Computed effects of substitutions in an antibody Fv against an alphaproteobacterial Rieske domain-containing protein

The target was a Rieske domain-containing protein from Alphaproteobacteria, possibly one domain of a longer chain.

Target sequence: MSENGWHAICQNTDIDEGGMLPFEVGNFQVALYKVNGEIFATDNVCTHGMALLTDGFLDDDVVECPLHGGMFNVKTGKALCEPVDCDVKVYKTRQVDDRIEVLLSE
Starting antibody, heavy and light variable domains: VH: QVQLVQSGAEMKKPGASVKVSCKASGYTFTSSYMHWVRQAPGQGLEWMGWIIPFSGYTNYAQKFQDWVTMTRDTSINTAYMELRLRSDDTAVYYCARRSGDPGSNGAGDWGQGTLVTVSS VL: DIQMTQSPSFLSASVGDRVTITCRASQGIRNKLAWYQQKPGKAPKLLIYAASNLQRGVPSRFGGSGSGTEFTLTISSLQPEDFATYYCQQLLRTPKTFGPGTKVEIK

All structures and binding effects reported here were computed, not measured, and any of them could be mistaken.

The heavy A107L mutant, built on the starting design as the reference, was predicted to make binding much weaker. Residues are numbered sequentially along each chain, and A107 sat in the third heavy-chain loop, CDR-H3. Its small side chain had no steady contact with the target. With leucine there, the model did not settle on a reliable placement, so the contacts cannot explain the loss. The bulkier side chain may have disturbed the loop, but that is an inference. The reference was unchanged.

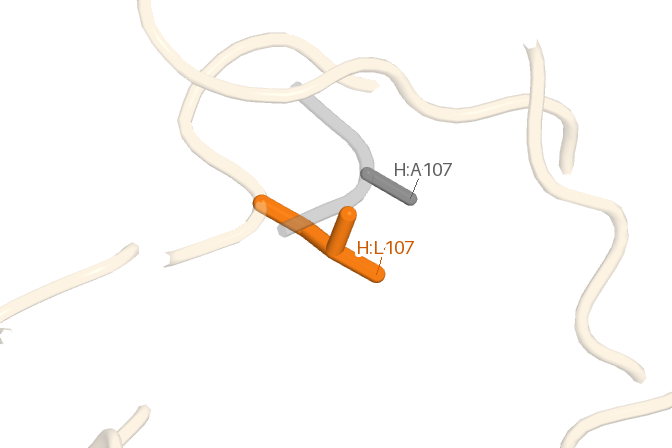
Close-up of heavy A107L, with the old side chain in gray and the new one in orange; target residues would be blue, but none is close enough to be drawn. Each close-up shows one of several predicted models, with close polar atoms joined by dashes; only those that persist from model to model count as bonds in the text.

The next mutant paired two neighbouring substitutions in CDR-L3, light R93K/T94S. In our reading of the prediction, the pair was a gain for binding. R93 had hydrogen-bonded to target N36; K93 lost that bond and sat only loosely near target E17, N36 and D60. S94 kept what T94 had, a hydrogen bond from its backbone and another from its side chain, both to target D60. Heavy Y57 also gained packing against target D61. Lysine kept a positive charge beside acidic residues, which probably suited the site, but the contacts do not show which substitution helped. Both were carried into the reference.

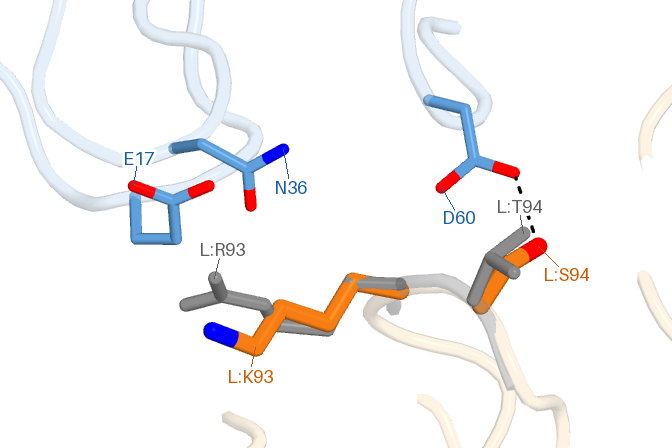
Close-up of light R93K/T94S with target residues E17, N36 and D60.

Heavy Y57H was then combined with light K93T. Relative to the reference, this mutant was predicted to interact more weakly with the target. Y57, in CDR-H2, had hydrogen-bonded to target D61 and N73 and packed on D61, V62 and L80. H57 kept both hydrogen bonds but packed only on L80. On the light chain, T93 stayed loosely near target E17 and D60, without the lysine's charge. The smaller ring's reduced packing is a likely contributor, though the two substitutions were not separated. Neither was kept.

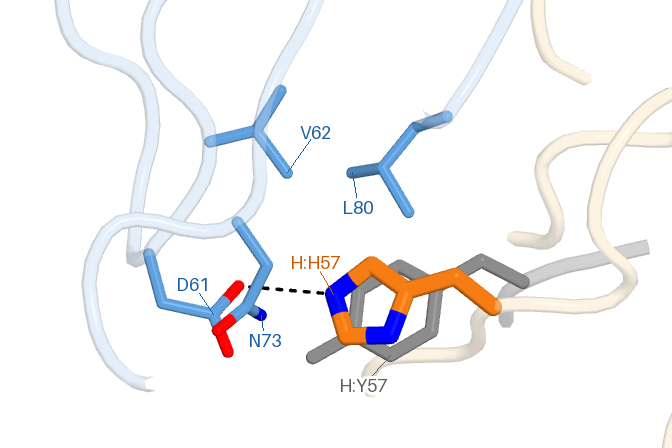
Close-up of heavy Y57H with target residues D61, V62, N73 and L80.

Heavy F54L/light S94A came next, and against the target it was predicted to be a large regression from the reference. F54, in CDR-H2, had packed on target L80, C81 and E82, while S94 made its two hydrogen bonds to target D60. The mutant gave no dependable pose, so its new contacts are unknown. Alanine has no hydroxyl with which to replace the serine side chain's hydrogen bond, which may have mattered, but the share of each substitution cannot be told. The reference stood.

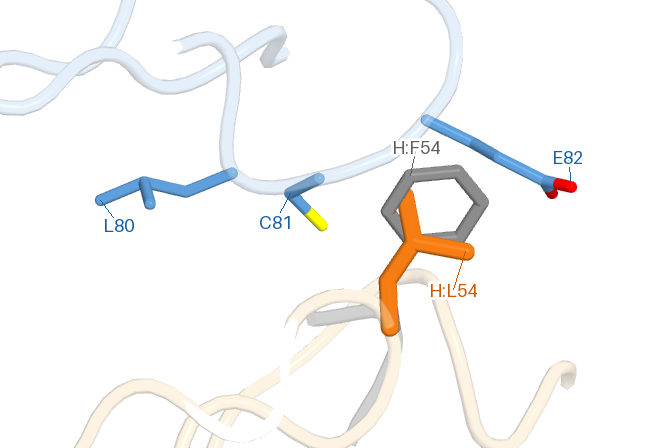
Close-up of heavy F54L with target residues L80, C81 and E82.

The heavy T30P/I52F mutant showed much poorer predicted binding. T30, in CDR-H1, had hydrogen-bonded to target E82, and I52, in CDR-H2, had packed on target V62 and L80. Again the model could not place the altered antibody with confidence. Proline cannot offer the hydroxyl that threonine has, and phenylalanine is larger than isoleucine; either change could have been harmful, and the pairing leaves this open. Both were dropped.

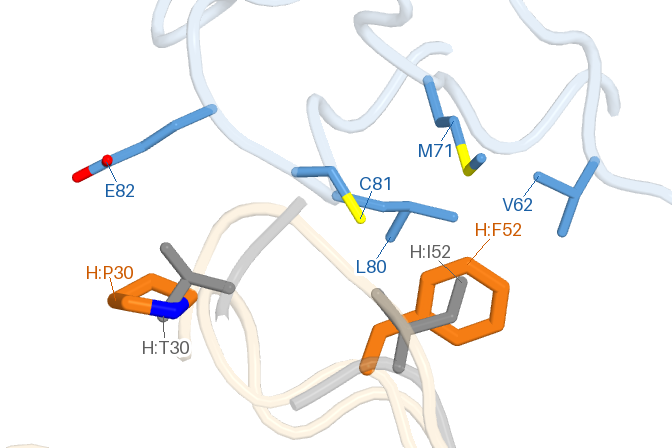
Close-up of heavy T30P/I52F with target residues V62, M71, L80, C81 and E82.

Heavy Y33F/N105F was predicted to make binding much stronger. Y33, in CDR-H1, had packed on target M71; F33 packed on M71, V62 and D59. N105, in CDR-H3, had no steady contact in the reference, whereas F105 packed on target F57, L58 and D59. Heavy W50 also gained packing on target D60. The added aromatic surface against a partly hydrophobic patch probably explains much of the gain, though the two substitutions arrived together. Both entered the reference.

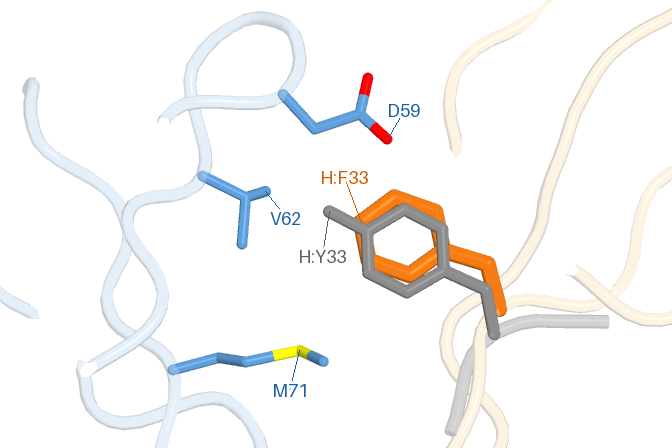
Close-up of heavy Y33F with target residues D59, V62 and M71.

Two CDR-H3 positions changed in heavy G103L/F105A. In our reading, the computed result was a loss for binding. L103 packed on target F57, which G103 had only approached, but A105 made none of the contacts F105 had made with F57, L58 and D59. Heavy F33 also lost its packing on D59, and heavy R98 its salt bridge to D59. The new leucine contact apparently did not make up for the missing aromatic ring. The reference kept G103 and F105.

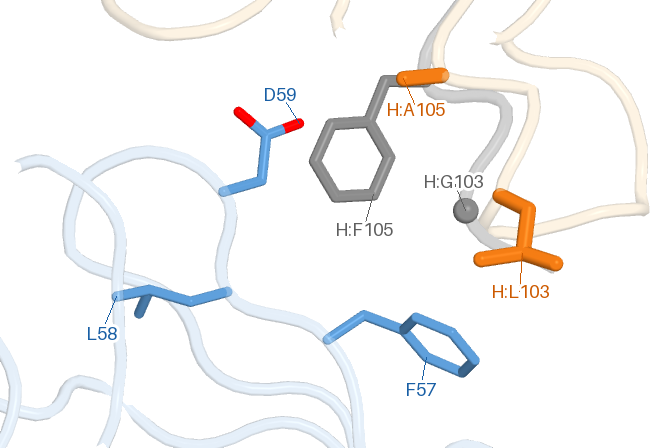
Close-up of heavy G103L/F105A with target residues F57, L58 and D59.

Relative to the reference, heavy Y57K/N59L was predicted to interact much more weakly with the target. K57 formed salt bridges with target D60 and D61 and still packed on V62, but it lost the tyrosine's hydrogen bonds to D61 and N73 and its packing on L80. N59, also in CDR-H2, had hydrogen-bonded to target D60; L59 only came near D59. The whole pose shifted, and heavy W50 lost its contacts with D60 and V62, while F33, F54 and P102 picked up packing on E64, L80 and L67. Leucine cannot replace asparagine's side-chain hydrogen bond, a plausible part of the loss. Neither substitution was kept.

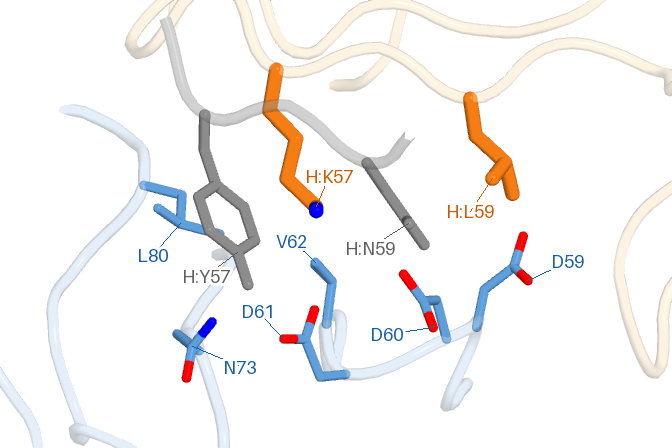
Close-up of heavy Y57K/N59L with target residues D59, D60, D61, V62, N73 and L80.

Heavy I52Y/N59T, measured against the reference, was another large predicted regression. I52 had packed on target V62 and L80, and N59 had hydrogen-bonded to D60. No trustworthy pose emerged for the pair, so the contacts give no account of the result. Tyrosine is bulkier than isoleucine and may have fitted poorly, but N59T could equally have been responsible. The reference did not change.

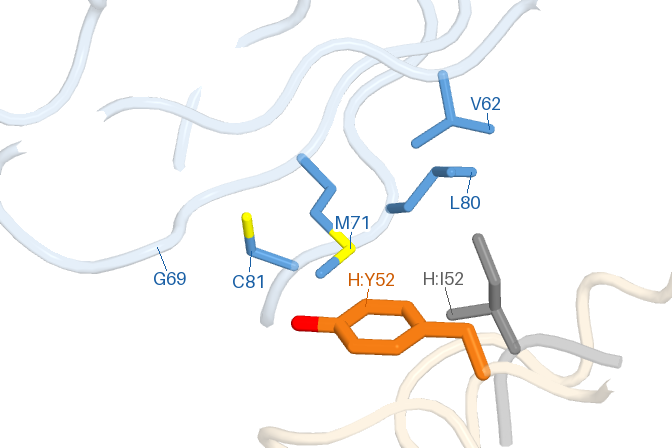
Close-up of heavy I52Y with target residues V62, G69, M71, L80 and C81.

The heavy F54Y/light S94T mutant showed poorer predicted binding. Y54 packed on target C81 and E82 just as F54 had, and T94 kept both hydrogen bonds to target D60. The visible difference lay elsewhere, where heavy F33 no longer packed on D59. The direct contacts therefore explain little, and the loss cannot be assigned to either substitution. F54 and S94 remained.

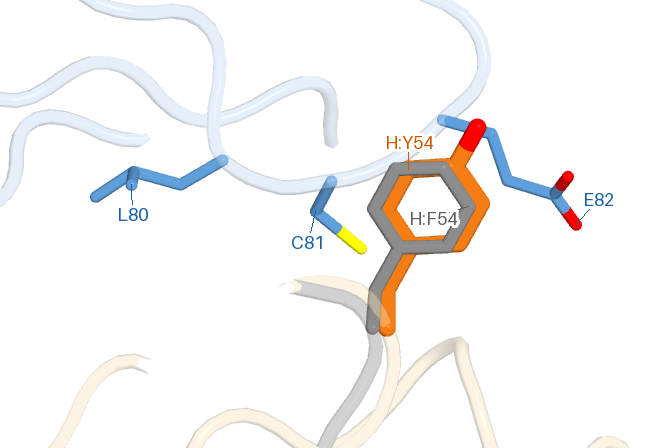
Close-up of heavy F54Y with target residues L80, C81 and E82.

Heavy S55D/G103L was predicted to make binding much weaker. S55, in CDR-H2, had packed on target L80, and its side chain had hydrogen-bonded to that residue's backbone. D55 gave up both contacts for a salt bridge with target K78. L103 came no closer to target F57 than G103 had, and F54 gained packing on L80. The new charge pair seemingly did not repay the lost serine contacts, though G103L may have contributed. Both were set aside.

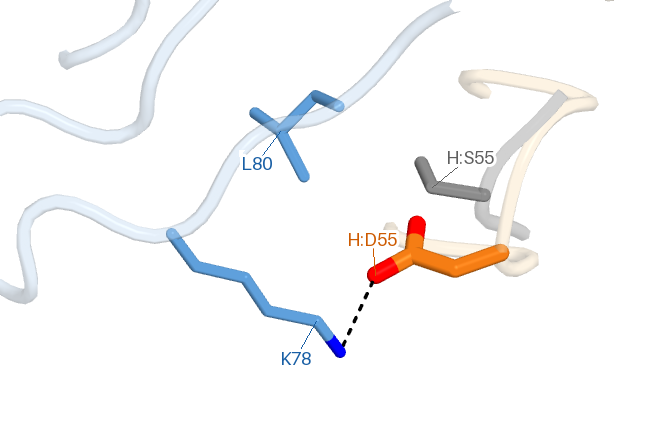
Close-up of heavy S55D with target residues K78 and L80.

Heavy F54D was tested alone. In our reading of the prediction, it was a gain for binding. D54 still packed on target C81, lost the phenylalanine's packing on E82, and instead hydrogen-bonded through its side chain to the E82 backbone. Heavy S55 also gained a backbone-to-backbone hydrogen bond with L80. The aspartate lay near the like-charged E82 side chain, a possible cost that the new polar contacts probably outweighed. D54 joined the reference.

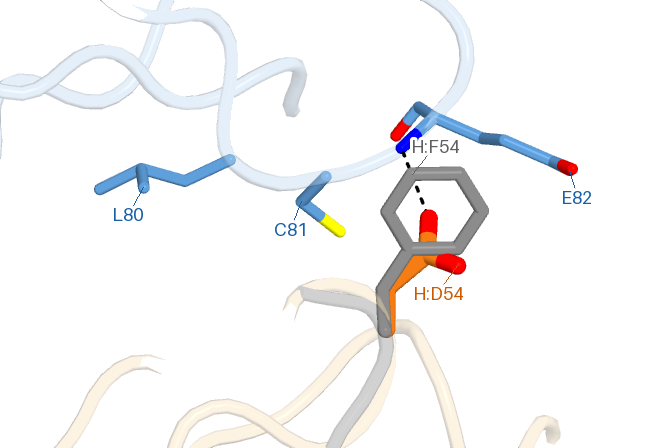
Close-up of heavy F54D with target residues L80, C81 and E82.

Relative to this updated reference, heavy R98F/P102N was predicted to interact much more weakly with the target. R98, in CDR-H3, had formed salt bridges with target D59 and E64; F98 had no steady contact. P102 had packed on target F57, which N102 barely reached. Heavy F33 lost its packing on D59, and F105 its packing on F57 and L58. Losing a positive charge opposite two acidic residues is the likeliest reason, with P102N a possible contributor. The reference was retained.

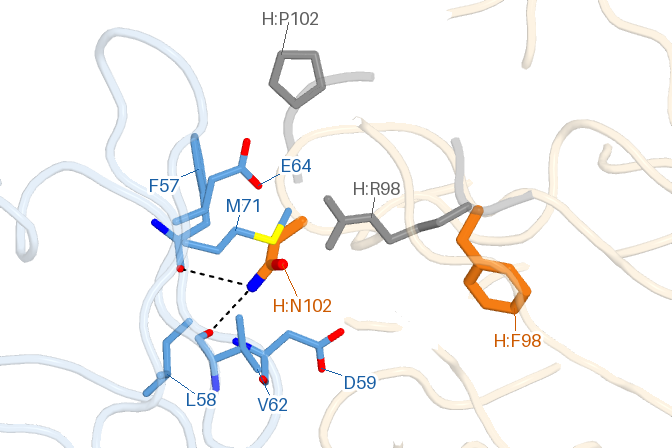
Close-up of heavy R98F/P102N, the old binder laid onto the new pose, with target residues F57, L58, D59, V62, E64 and M71.

Heavy R98K was joined with light K96N, and against the target the pair was predicted to be a large regression from the reference. K98 kept the salt bridge to E64 and packed on M71 but lost the one to D59. In CDR-L3, K96 had formed salt bridges with target D59 and D60; N96 only approached D59. The pose shifted: heavy F33 lost D59 and V62, and W50 lost its hydrogen bond to D60, while heavy F105 gained packing on E64 and light K32 on F57. Uncharged asparagine cannot form lysine's salt bridges, which probably hurt, but R98K was not tested separately. Neither was carried forward.

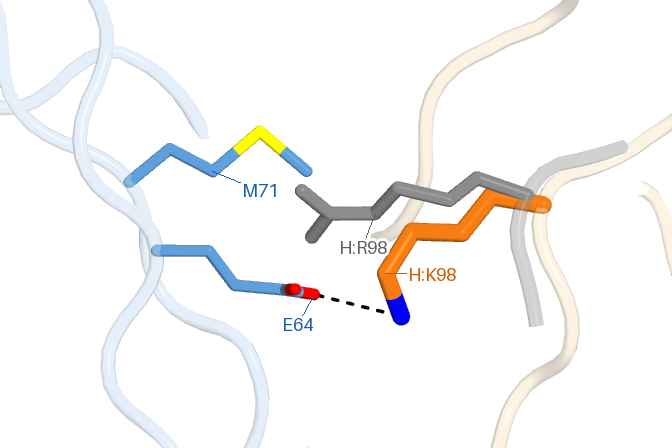
Close-up of heavy R98K, the old binder laid onto the new pose, with target residues E64 and M71.

The heavy F33M/N59R mutant showed much poorer predicted binding. F33 had packed on target D59, V62 and M71, whereas M33 only neared D59. R59 replaced the asparagine's hydrogen bond to D60 with packing on D60 and a salt bridge to D61, but it also lay near the like-charged target K75. Heavy W50 lost its packing on D60, and R98 its salt bridge to D59. Loss of the aromatic ring at 33 may account for part of this. F33 and N59 stayed.

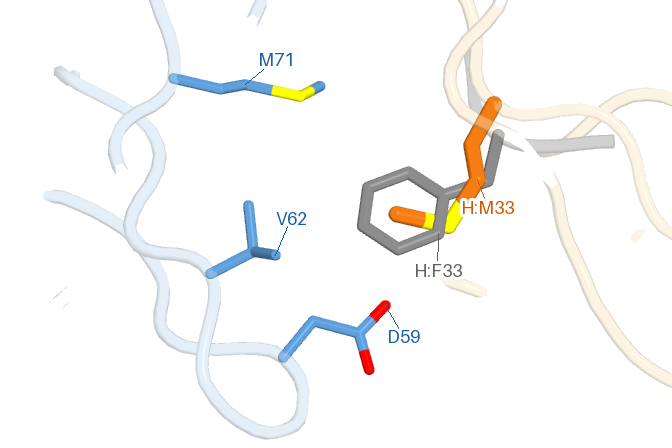
Close-up of heavy F33M with target residues D59, V62 and M71.

Heavy G100S was predicted to make binding neither clearly stronger nor weaker. Neither G100, in CDR-H3, nor S100 had a steady contact with the target, which fits the small effect expected of a slight change away from the interface. The reference was left as it was.

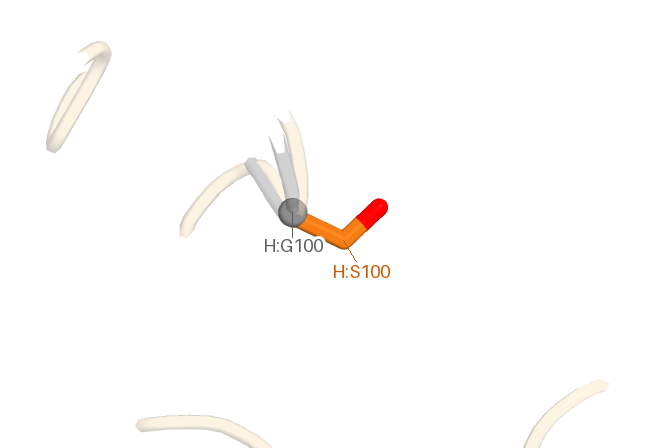
Close-up of heavy G100S; no target residue is close enough to be drawn.

The best design overall was therefore the reference carrying light R93K/T94S, heavy Y33F/N105F and heavy F54D. It was predicted to bind far more strongly than the starting antibody.

Final antibody: VH: QVQLVQSGAEMKKPGASVKVSCKASGYTFTSSFMHWVRQAPGQGLEWMGWIIPDSGYTNYAQKFQDWVTMTRDTSINTAYMELRLRSDDTAVYYCARRSGDPGSFGAGDWGQGTLVTVSS VL: DIQMTQSPSFLSASVGDRVTITCRASQGIRNKLAWYQQKPGKAPKLLIYAASNLQRGVPSRFGGSGSGTEFTLTISSLQPEDFATYYCQQLLKSPKTFGPGTKVEIK

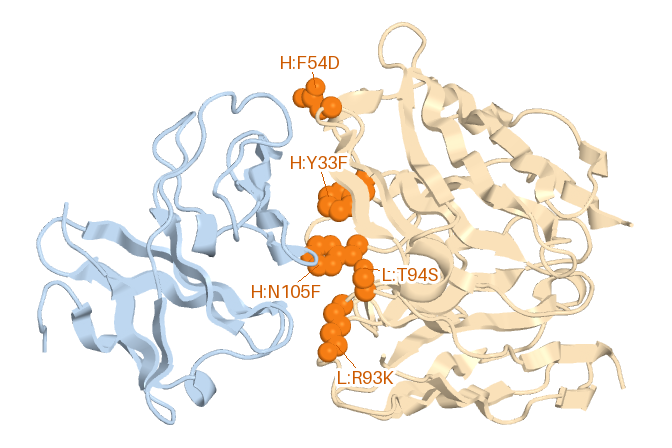
The whole final complex, with the target in pale blue, the binder in pale orange and the side chains that differ from the start as orange spheres.

For this target, the predictions favor aromatic side chains at heavy 33 and 105, facing the patch formed by target F57, L58, D59, V62 and M71. They favor positive charge opposite the acidic residues: arginine at heavy 98, facing D59 and E64, and lysine at light 96, facing D59 and D60. Heavy Y57 is best left as tyrosine, which both packs and hydrogen-bonds, and heavy N59 as asparagine, though every replacement at these two positions was tested within a pair. The same doubt covers keeping isoleucine at heavy 52, serine at heavy 55 and a hydroxyl at light 94. At heavy 54, aspartate is the better-supported choice, having been tested alone. The predictions advise against added bulk at heavy 107, and against trading an established hydrogen bond or aromatic contact for a new charge pair or a leucine. Heavy 100 appears tolerant of a small change.